# Minibinder against a TfoX N-terminal domain-containing protein

The starting design is a 66-residue, three-helix minibinder set against a TfoX N-terminal domain-containing protein from Hyphomicrobiales. The binding effects and structures described here are all computed, and none is measured.

Target sequence: MTARKPTSAAPEAETRLYAAAVAATEGCELKGATMPYTSINGNMYSFLDKNGVVAIRLGEAERVELGQIGGEPYVHESGAAMKEYMSLPSSILADGKSAAGWLTRSLAFAATLKPKATARSKKA

Starting design: NKLLELIMENLDYLLEIFKELENNPEKLIKFGTKFFKENGFTDPKDIKIGVKIVERMFEERRRAQQ

Predicted complex (target, then binder):
């Protein structure tokens, strides 16, 4: 069944690639609506923006490594400081095993963060 | 309630951006307004209500973290 797309939804191809990468990654759960994302303990660690760019949260060493192969510091359109986020190159997103590998590392980083207050942010 | 459902589906995303913009009310309101518009809300009254709900949830999370 084809659902009507919301205004400003990401391109269909990137939406499918990101969803597949999340589904292929153990421990990752896809959340969100027109802005799909992943989080653990209330800490977001990846999302797909409306332009089809996957932003991925990583520790410093992984950010350096991703930067060497085409990732760039992520710039959120709102002006929010996304200090730990890098863009995931489209070539990596298109390669499901590579995308899942980076999501695994991102989840591992996010799992080290202080859990958010559970009254409003606890998931599953 | 479609506003609340949308907020809950996107909760960690919304609250993380709100945290980063907490000291810049103009950008925070602009972000919240754009988020609801992009998700199909066109009535300014509904958008304002949605932003206020997220602000309240953000404040509740902030207090719980202290």
């Amino acid at each position: 069944m084809t659902a009507r797309k919301p205004t400003s939804a990401a391109p269909e191809a990137e939406t499918r690639l990101y969803a597949a990468a999340v589904a292929a990654t153990e421990g990752c759960e896809l959340k969100g609506a027109t802005m799909p994302y992943t989080s653990i303990n209330g800490n977001m660690y990846s999302f797909l923006d409306k332009n089809g760019v996957v932003a991925i949260r990583l520790g410093e060493a992984e950010r350096v490594e991703l930067g060497q192969i085409g990732g760039e510091p992520y710039v959120h359109e709102s002006g929010a400081a996304m200090k730990e986020y890098m863009s995931l190159p489209s070539s990596i997103l298109a390669d499901g095993k590579s995308a899942a590998g980076w999501l695994t590392r991102s989840l591992a980083f996010a799992a080290t963060l202080k859990p958010k207050a559970t009254a409003r942010s606890k998931k599953a | 309630n479609k506003l609340l459902e949308l907020i809950m589906e996107n909760l960690d995303y919304l609250l993380e951006i709100f945290k980063e913009l907490e000291n810049n009310p103009e950008k925070l309101i602009k972000f919240g307004t754009k988020f609801f518009k992009e998700n199909g809300f066109t009535d300014p009254k509904d958008i304002k209500i949605g932003v206020k709900i997220v602000e309240r949830m953000f404040e509740e999370r902030r207090r719980a973290q202290q």

Helix 1 lies across the target's strand residues Y37, S39 and M44 and reaches its H76–M82 loop. Helix 2 meets that loop and the target's T34 and K50. Helix 3 rests against the target's K116–R120 stretch.

Each variant is built on and compared with the working design, the best one so far. Changes always refer to binder residues.

## K37Q and E38M

On helix 2, K37 grazes the target's T7, while E38 touches target S8, forms a salt bridge with K50 and sits near the like-charged E77. Placed in the working design, the two changes leave predicted binding about where it was. Q37 has no lasting contact and M38 only brushes the target's A9, T34 and M35, so the salt bridge seems dispensable.

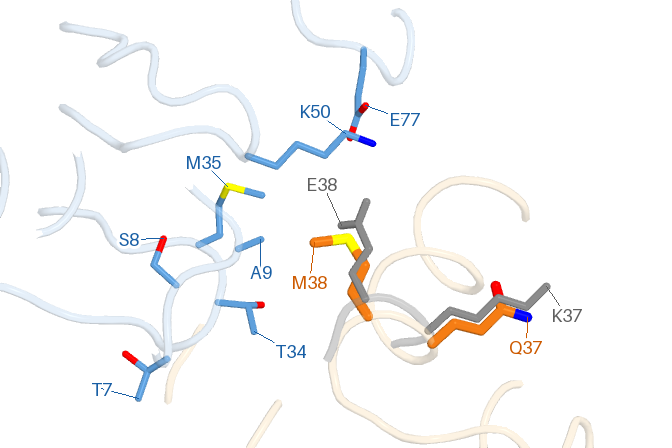
K37Q and E38M near target T7, S8, T34, M35, K50 and E77, with old side chains gray, new ones orange and target residues blue. In every panel, a dashed line is a polar contact in that particular model; the description keeps to bonds found in a majority of the models.

## E20T

E20, on helix 1, rests against the target's A80. With threonine there, the binder is predicted to bind about as strongly as the working design. T20 keeps the A80 contact, suggesting that it needs no negative charge. Binder E16 loses its salt bridge to target R57, and binder K34 gains one to target E77.

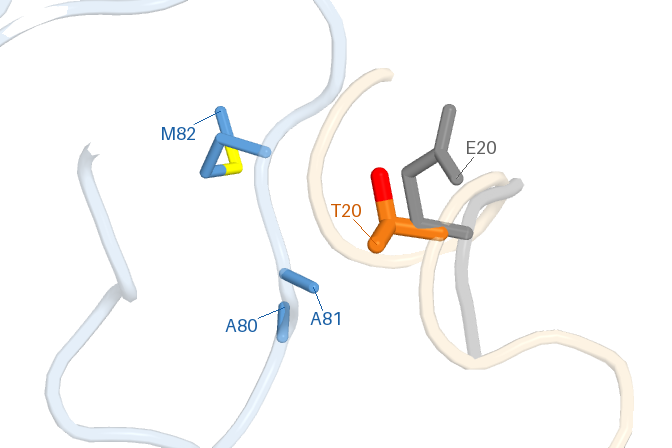
E20T beside target A80, A81 and M82.

## E16K

E16, on helix 1, lies against the target's M44, hydrogen-bonds to its backbone and pairs with target R57. The variant behaves in the model as a severely compromised binder. It docks differently, and K16 finds no stable partner. Since E20T loses the R57 bridge harmlessly, the likelier cause is a positive charge facing that arginine, or the lost M44 contacts.

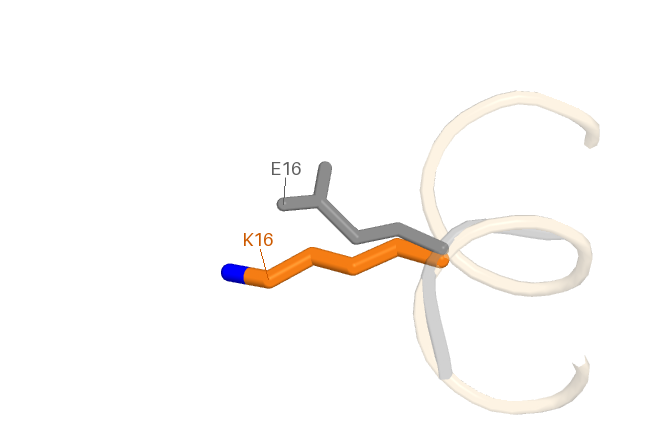
E16K in superimposed designs, with no target residue close enough to draw.

## L21Q

L21, on helix 1, contacts the target's A80. Glutamine shifts predicted binding sharply for the worse, and the binder cannot be placed reliably. A polar amide is probably a poor substitute for leucine against this small nonpolar patch.

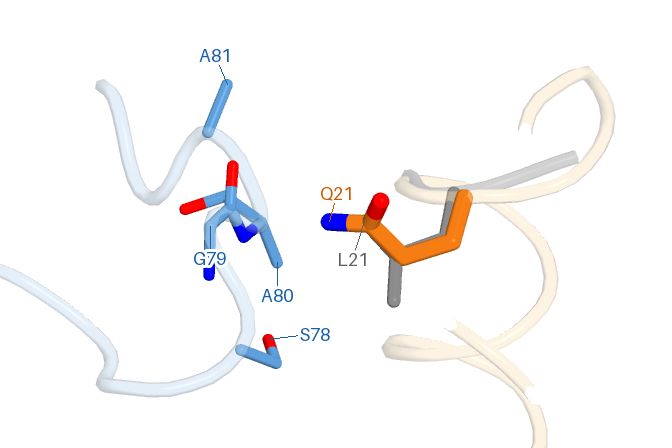
L21Q, overlaid on the working design's pose, near target S78, G79, A80 and A81.

## L11W

L11, on helix 1, only skims the target's Y37. The tryptophan variant is predicted to bind more weakly than the working design. W11 reaches target T118 and A119 and hydrogen-bonds to the A117 backbone, while binder Q65 loses its own bond there. The large ring may disturb how this stretch lies against helix 3, though the contacts leave the cause open.

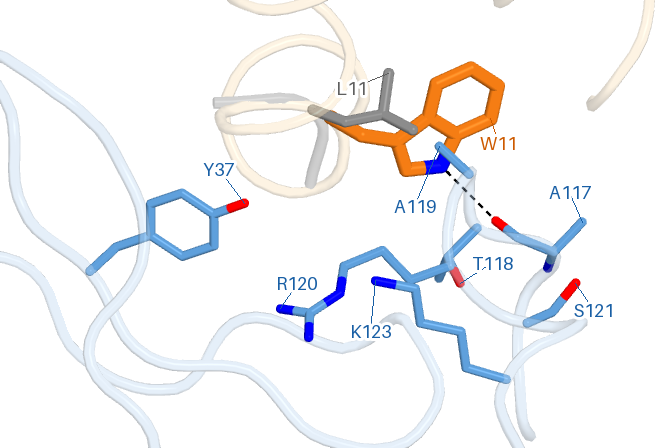
L11W with target Y37, A117, T118, A119 and R120.

## E16K and E20P

This pair replaces E16, which engages the target's M44 and R57, and E20, which touches its A80. The result is a much poorer binder in the prediction. It adopts another pose, with neither new residue holding the target. Proline tends to break helices, but E16K alone does comparable damage, so proline's share is unknown.

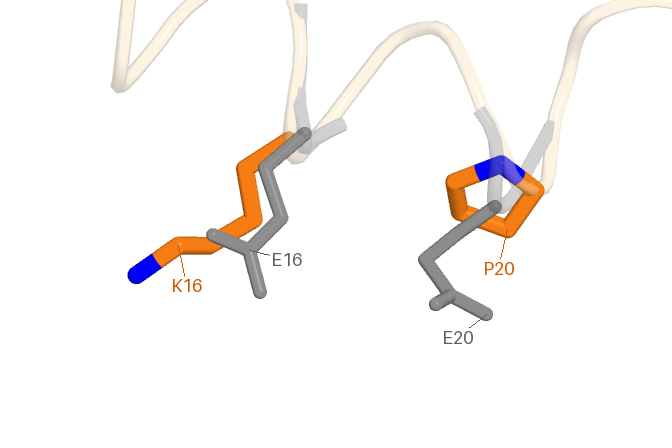
E16K and E20P in superimposed designs, with no target residue close enough to draw.

## Q65W

Q65, near the end of helix 3, touches the target's K116 and A117 and hydrogen-bonds to the A117 backbone. Tryptophan moves predicted binding in an unfavorable direction. W65 merely grazes target K114, and new salt bridges from binder E16 and K34 to target K116 and E77 do not compensate. The ring may be too bulky to settle against this loop.

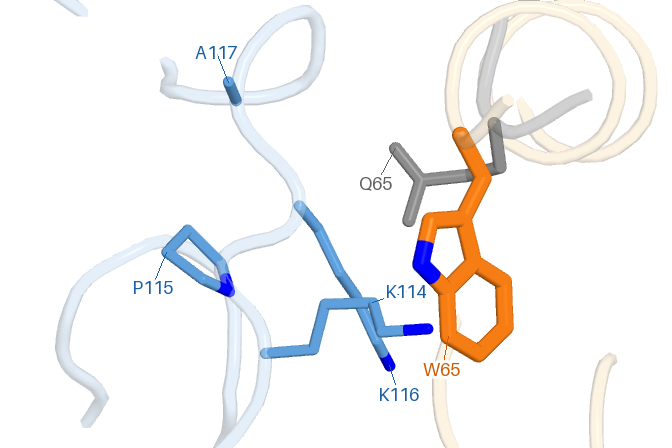
Q65W beside target K114, P115, K116 and A117.

## N39L

N39, on helix 2, touches and hydrogen-bonds to the target's T34. With leucine, computed binding is about as strong as before. L39 keeps the contact without the hydrogen bond, so a nonpolar side chain of similar size apparently suffices.

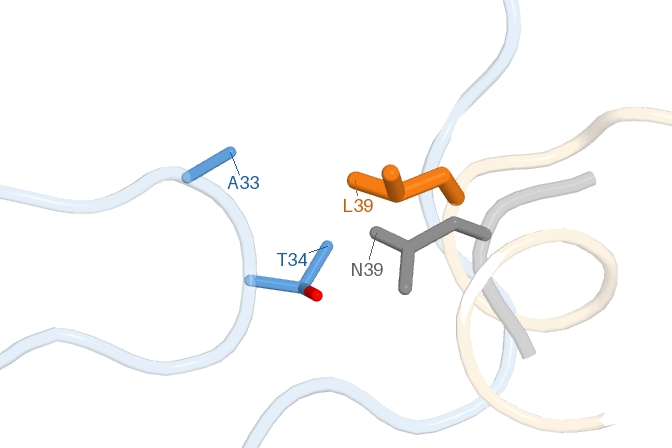
N39L beside target A33 and T34.

## D12Y

D12, on helix 1, lies against the target's Y37, S39 and G42, with hydrogen bonds to Y37 and S39. The variant is predicted to be roughly equivalent to the working design. Y12 covers the same patch but trades the S39 bond for one to the target's T118 backbone. Binder R61 gains bonds to the target backbone while Q65 loses one, so gains and losses may cancel.

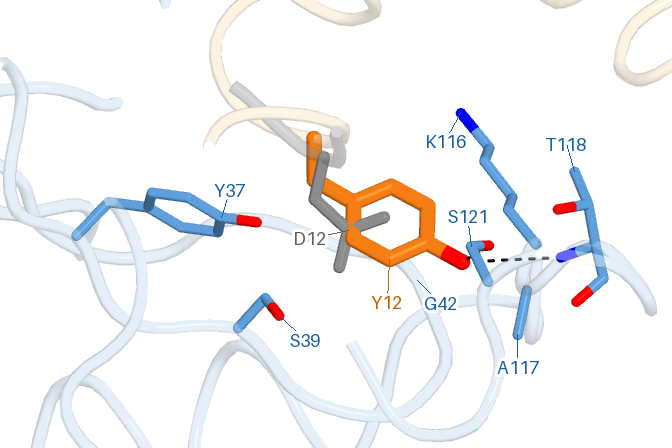
D12Y with target Y37, S39, G42 and T118.

## F31L

F31, on helix 2, leans on the target's H76 and S78. Leucine makes predicted binding far less favorable. L31 keeps only S78, and binder E38 loses its contacts with target S8 and K50. The aromatic ring may fill space that steadies helix 2 against the loop.

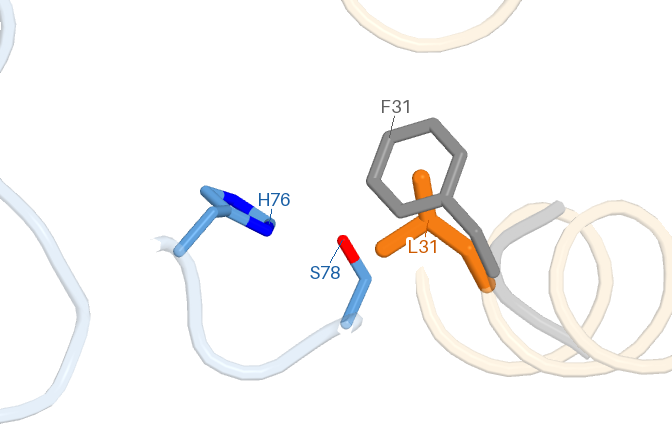
F31L beside target H76 and S78.

## I17A and E20D

On helix 1, I17 nestles among the target's H76, A80 and M82, and E20 touches A80. This binder is expected to bind far more weakly than the working design, and no dependable pose emerges. Alanine probably leaves a hydrophobic cavity, and aspartate is a poor helix former, but their effects cannot be separated.

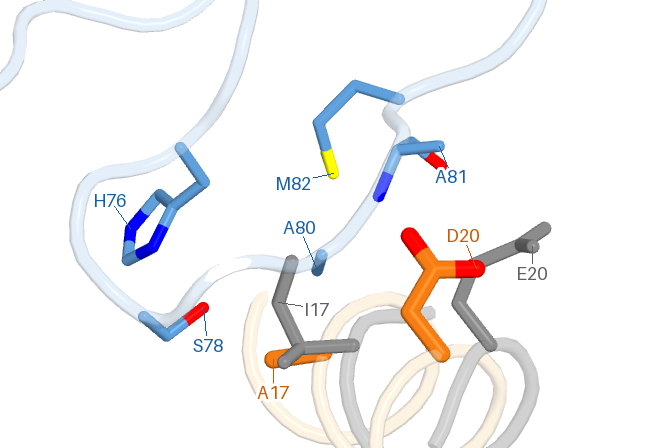
I17A and E20D near target H76, S78, A80, A81 and M82.

## E20R

Arginine replaces the glutamate that rests on the target's A80. The variant is modelled as a much weaker binder. The pose changes, and R20 has no persistent contact. Given that threonine is tolerated, arginine's length or positive charge is a likelier problem than the loss of the acid.

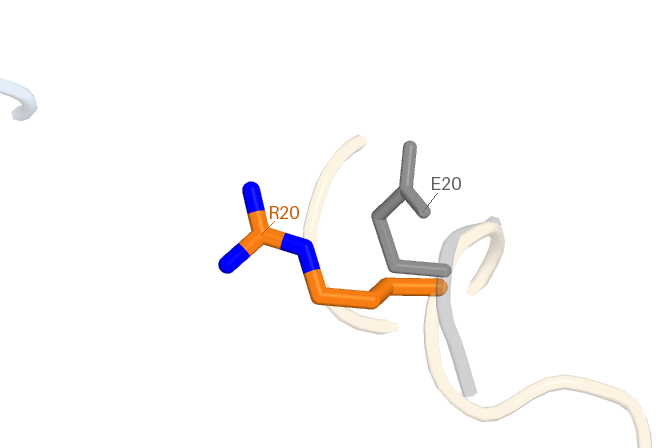
E20R in superimposed designs, with no target residue close enough to draw.

## Y13I

Y13, on helix 1, sits against the target's M35, Y37 and M44 and hydrogen-bonds to its H76. Isoleucine leaves predicted binding essentially unchanged. I13 keeps the nonpolar contacts and adds target F47, although binder I17 slips away from target A80 and M82. Hydrophobic coverage seems to matter more here than the hydroxyl.

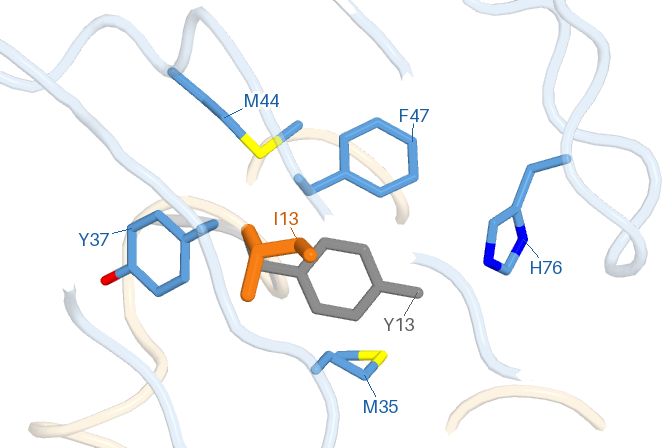
Y13I among target M35, Y37, M44, F47 and H76.

## M8E and I17F

On helix 1, M8 has no regular contact with the target, while I17 touches its H76, A80 and M82. This binder is predicted to bind more strongly and becomes the working design. F17 keeps isoleucine's partners and extends to target M44 and F47, whereas E8 just reaches target R120. Binder Y13 gains target F47 but loses its H76 bond. Better filling of the hydrophobic pocket is a plausible reason, though neither change is tested alone.

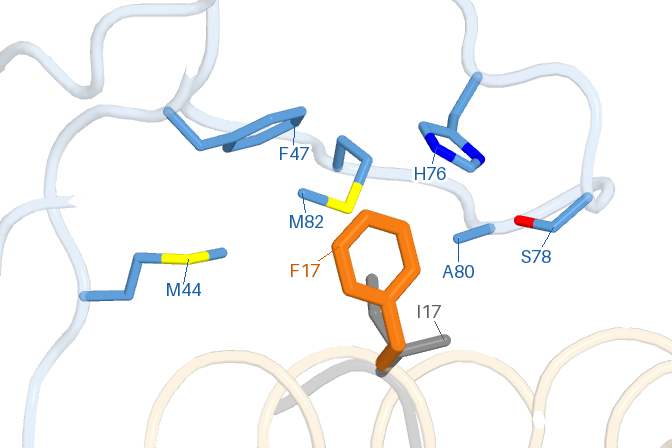
I17F among target M44, F47, H76, A80 and M82.

## Y13M and K27D

Y13 now contacts the target's M35, Y37, M44 and F47, and K27, on helix 2, brushes its S78 and G79. The variant behaves as a greatly weakened binder in the prediction. M13 gives up F47, D27 remains peripheral, and binder E9 and N39 lose contacts with target G32 and T34. Flexible methionine may fit poorly, or aspartate may be unwelcome near target E77, but the modest contact changes do not explain so large a drop.

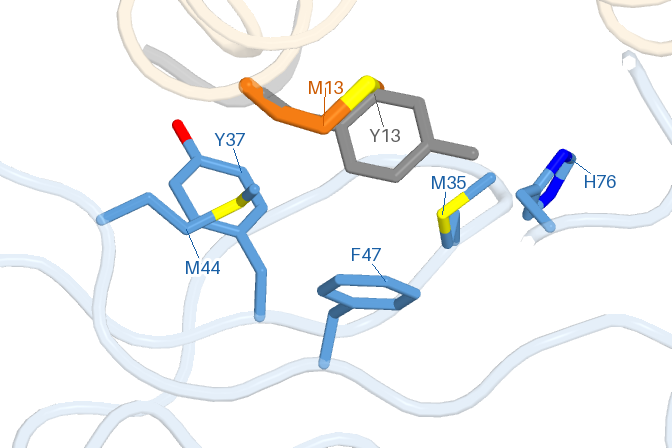
Y13M among target M35, Y37, M44, F47 and H76.

## E20D and L21I

E20 touches the target's A80, and L21 now touches both S78 and A80. Together the changes shift predicted binding steeply downward, leaving no trustworthy pose. Both variants carrying E20D fare badly, but each has a second change. Isoleucine's branching near the backbone could equally spoil the fit against the loop.

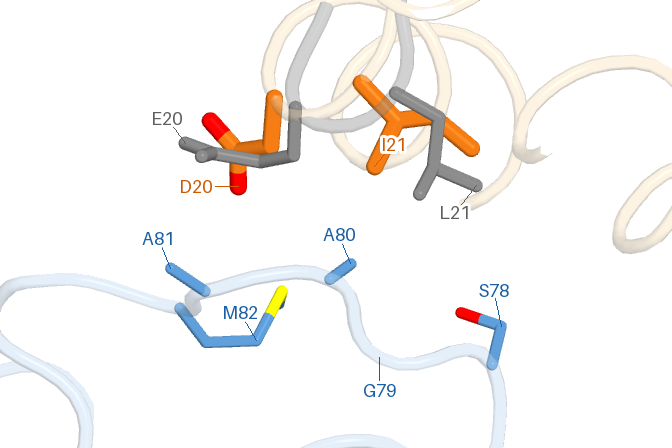
E20D and L21I near target S78, G79, A80, A81 and M82.

## E20G

Glycine removes the side chain that lies against the target's A80. The binder is predicted to bind more strongly, and it becomes the working design. G20 makes a backbone-to-backbone hydrogen bond with target A81, and binder M57 reaches target A119, while binder Y13 and F31 lose target F47 and H76, respectively. The missing side chain probably lets the loop approach the helix, outweighing glycine's usual cost to helix stability.

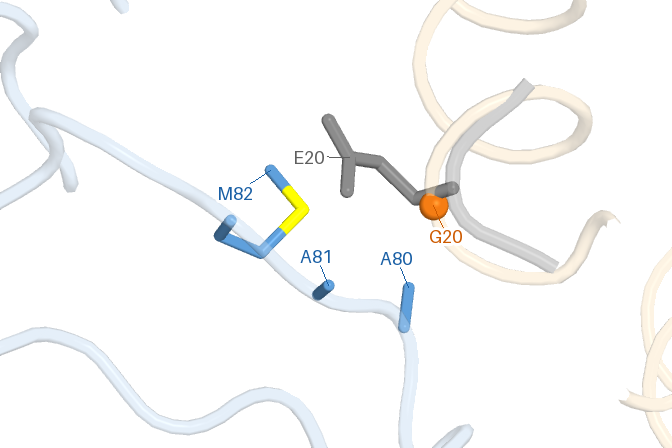
E20G beside target A80, A81 and M82.

## K27R and Q65S

K27 lightly touches the target's S78, and Q65 rests on its K116. The variant is a predicted match for the working design. R27 hydrogen-bonds to the S78 backbone, but S65 only skims target K114, and binder M57 loses target A119. These effects may be small or may offset each other.

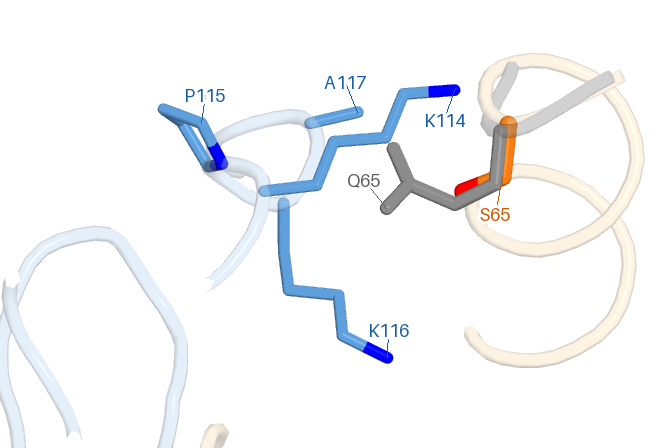
Q65S beside target K114, P115, K116 and A117.

## E9D and Q65S

E9, on helix 1, makes a backbone hydrogen bond to the target's Y37, and Q65 contacts its K116. The two changes leave computed binding near its previous level. D9 preserves the bond, as suits an interaction made through the backbone, and S65 again only grazes target K114.

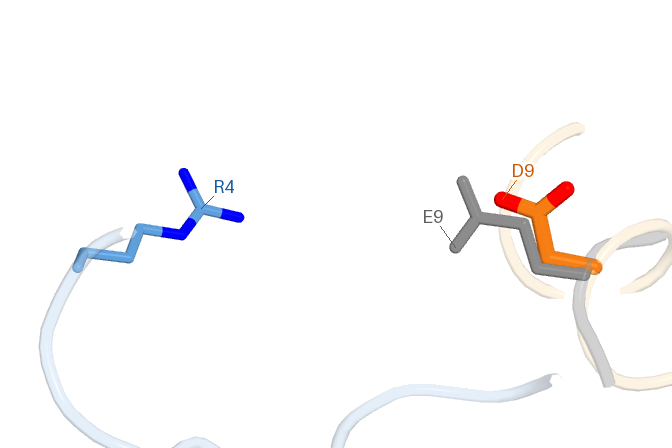
E9D with target R4.

## The resulting design

The best design carries M8E, I17F and E20G. It is predicted to bind far better than the start, with a confidently modelled interface in which E8 forms a salt bridge to target R120.

Final sequence: NKLLELIEENLDYLLEFFKGLENNPEKLIKFGTKFFKENGFTDPKDIKIGVKIVERMFEERRRAQQ

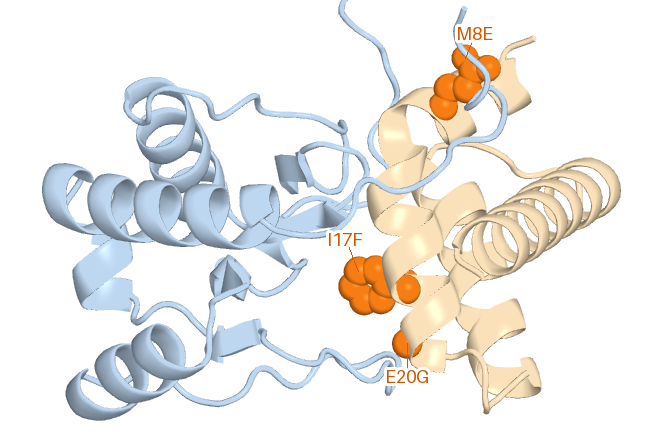
The whole final complex, with the target pale blue, the binder pale orange and side chains that differ from the start as orange spheres.

## What the predictions favor

Helix 1 carries the interface. The predictions favor hydrophobic side chains over the target's M35, Y37, M44, F47 and M82: tyrosine at binder position 13, where isoleucine also serves in the starting design, and phenylalanine at 17, so far tested only alongside E8. Against the target's H76–M82 loop, they favor glycine at 20, leucine at 21 and phenylalanine at 31 on helix 2. Position 16 does best keeping its glutamate beside target M44 and R57.

Binder positions 9, 12, 37, 38 and 39 accept the substitutions tried without predicted gain, as do arginine at 27 and serine at 65. The predictions argue against positive charge at 16 or 20, glutamine at 21, leucine at 31 and tryptophan at 11 or 65. I17A, E20D, E20P, L21I, Y13M and K27D also warrant caution, although each appears only as part of an unfavorable pair.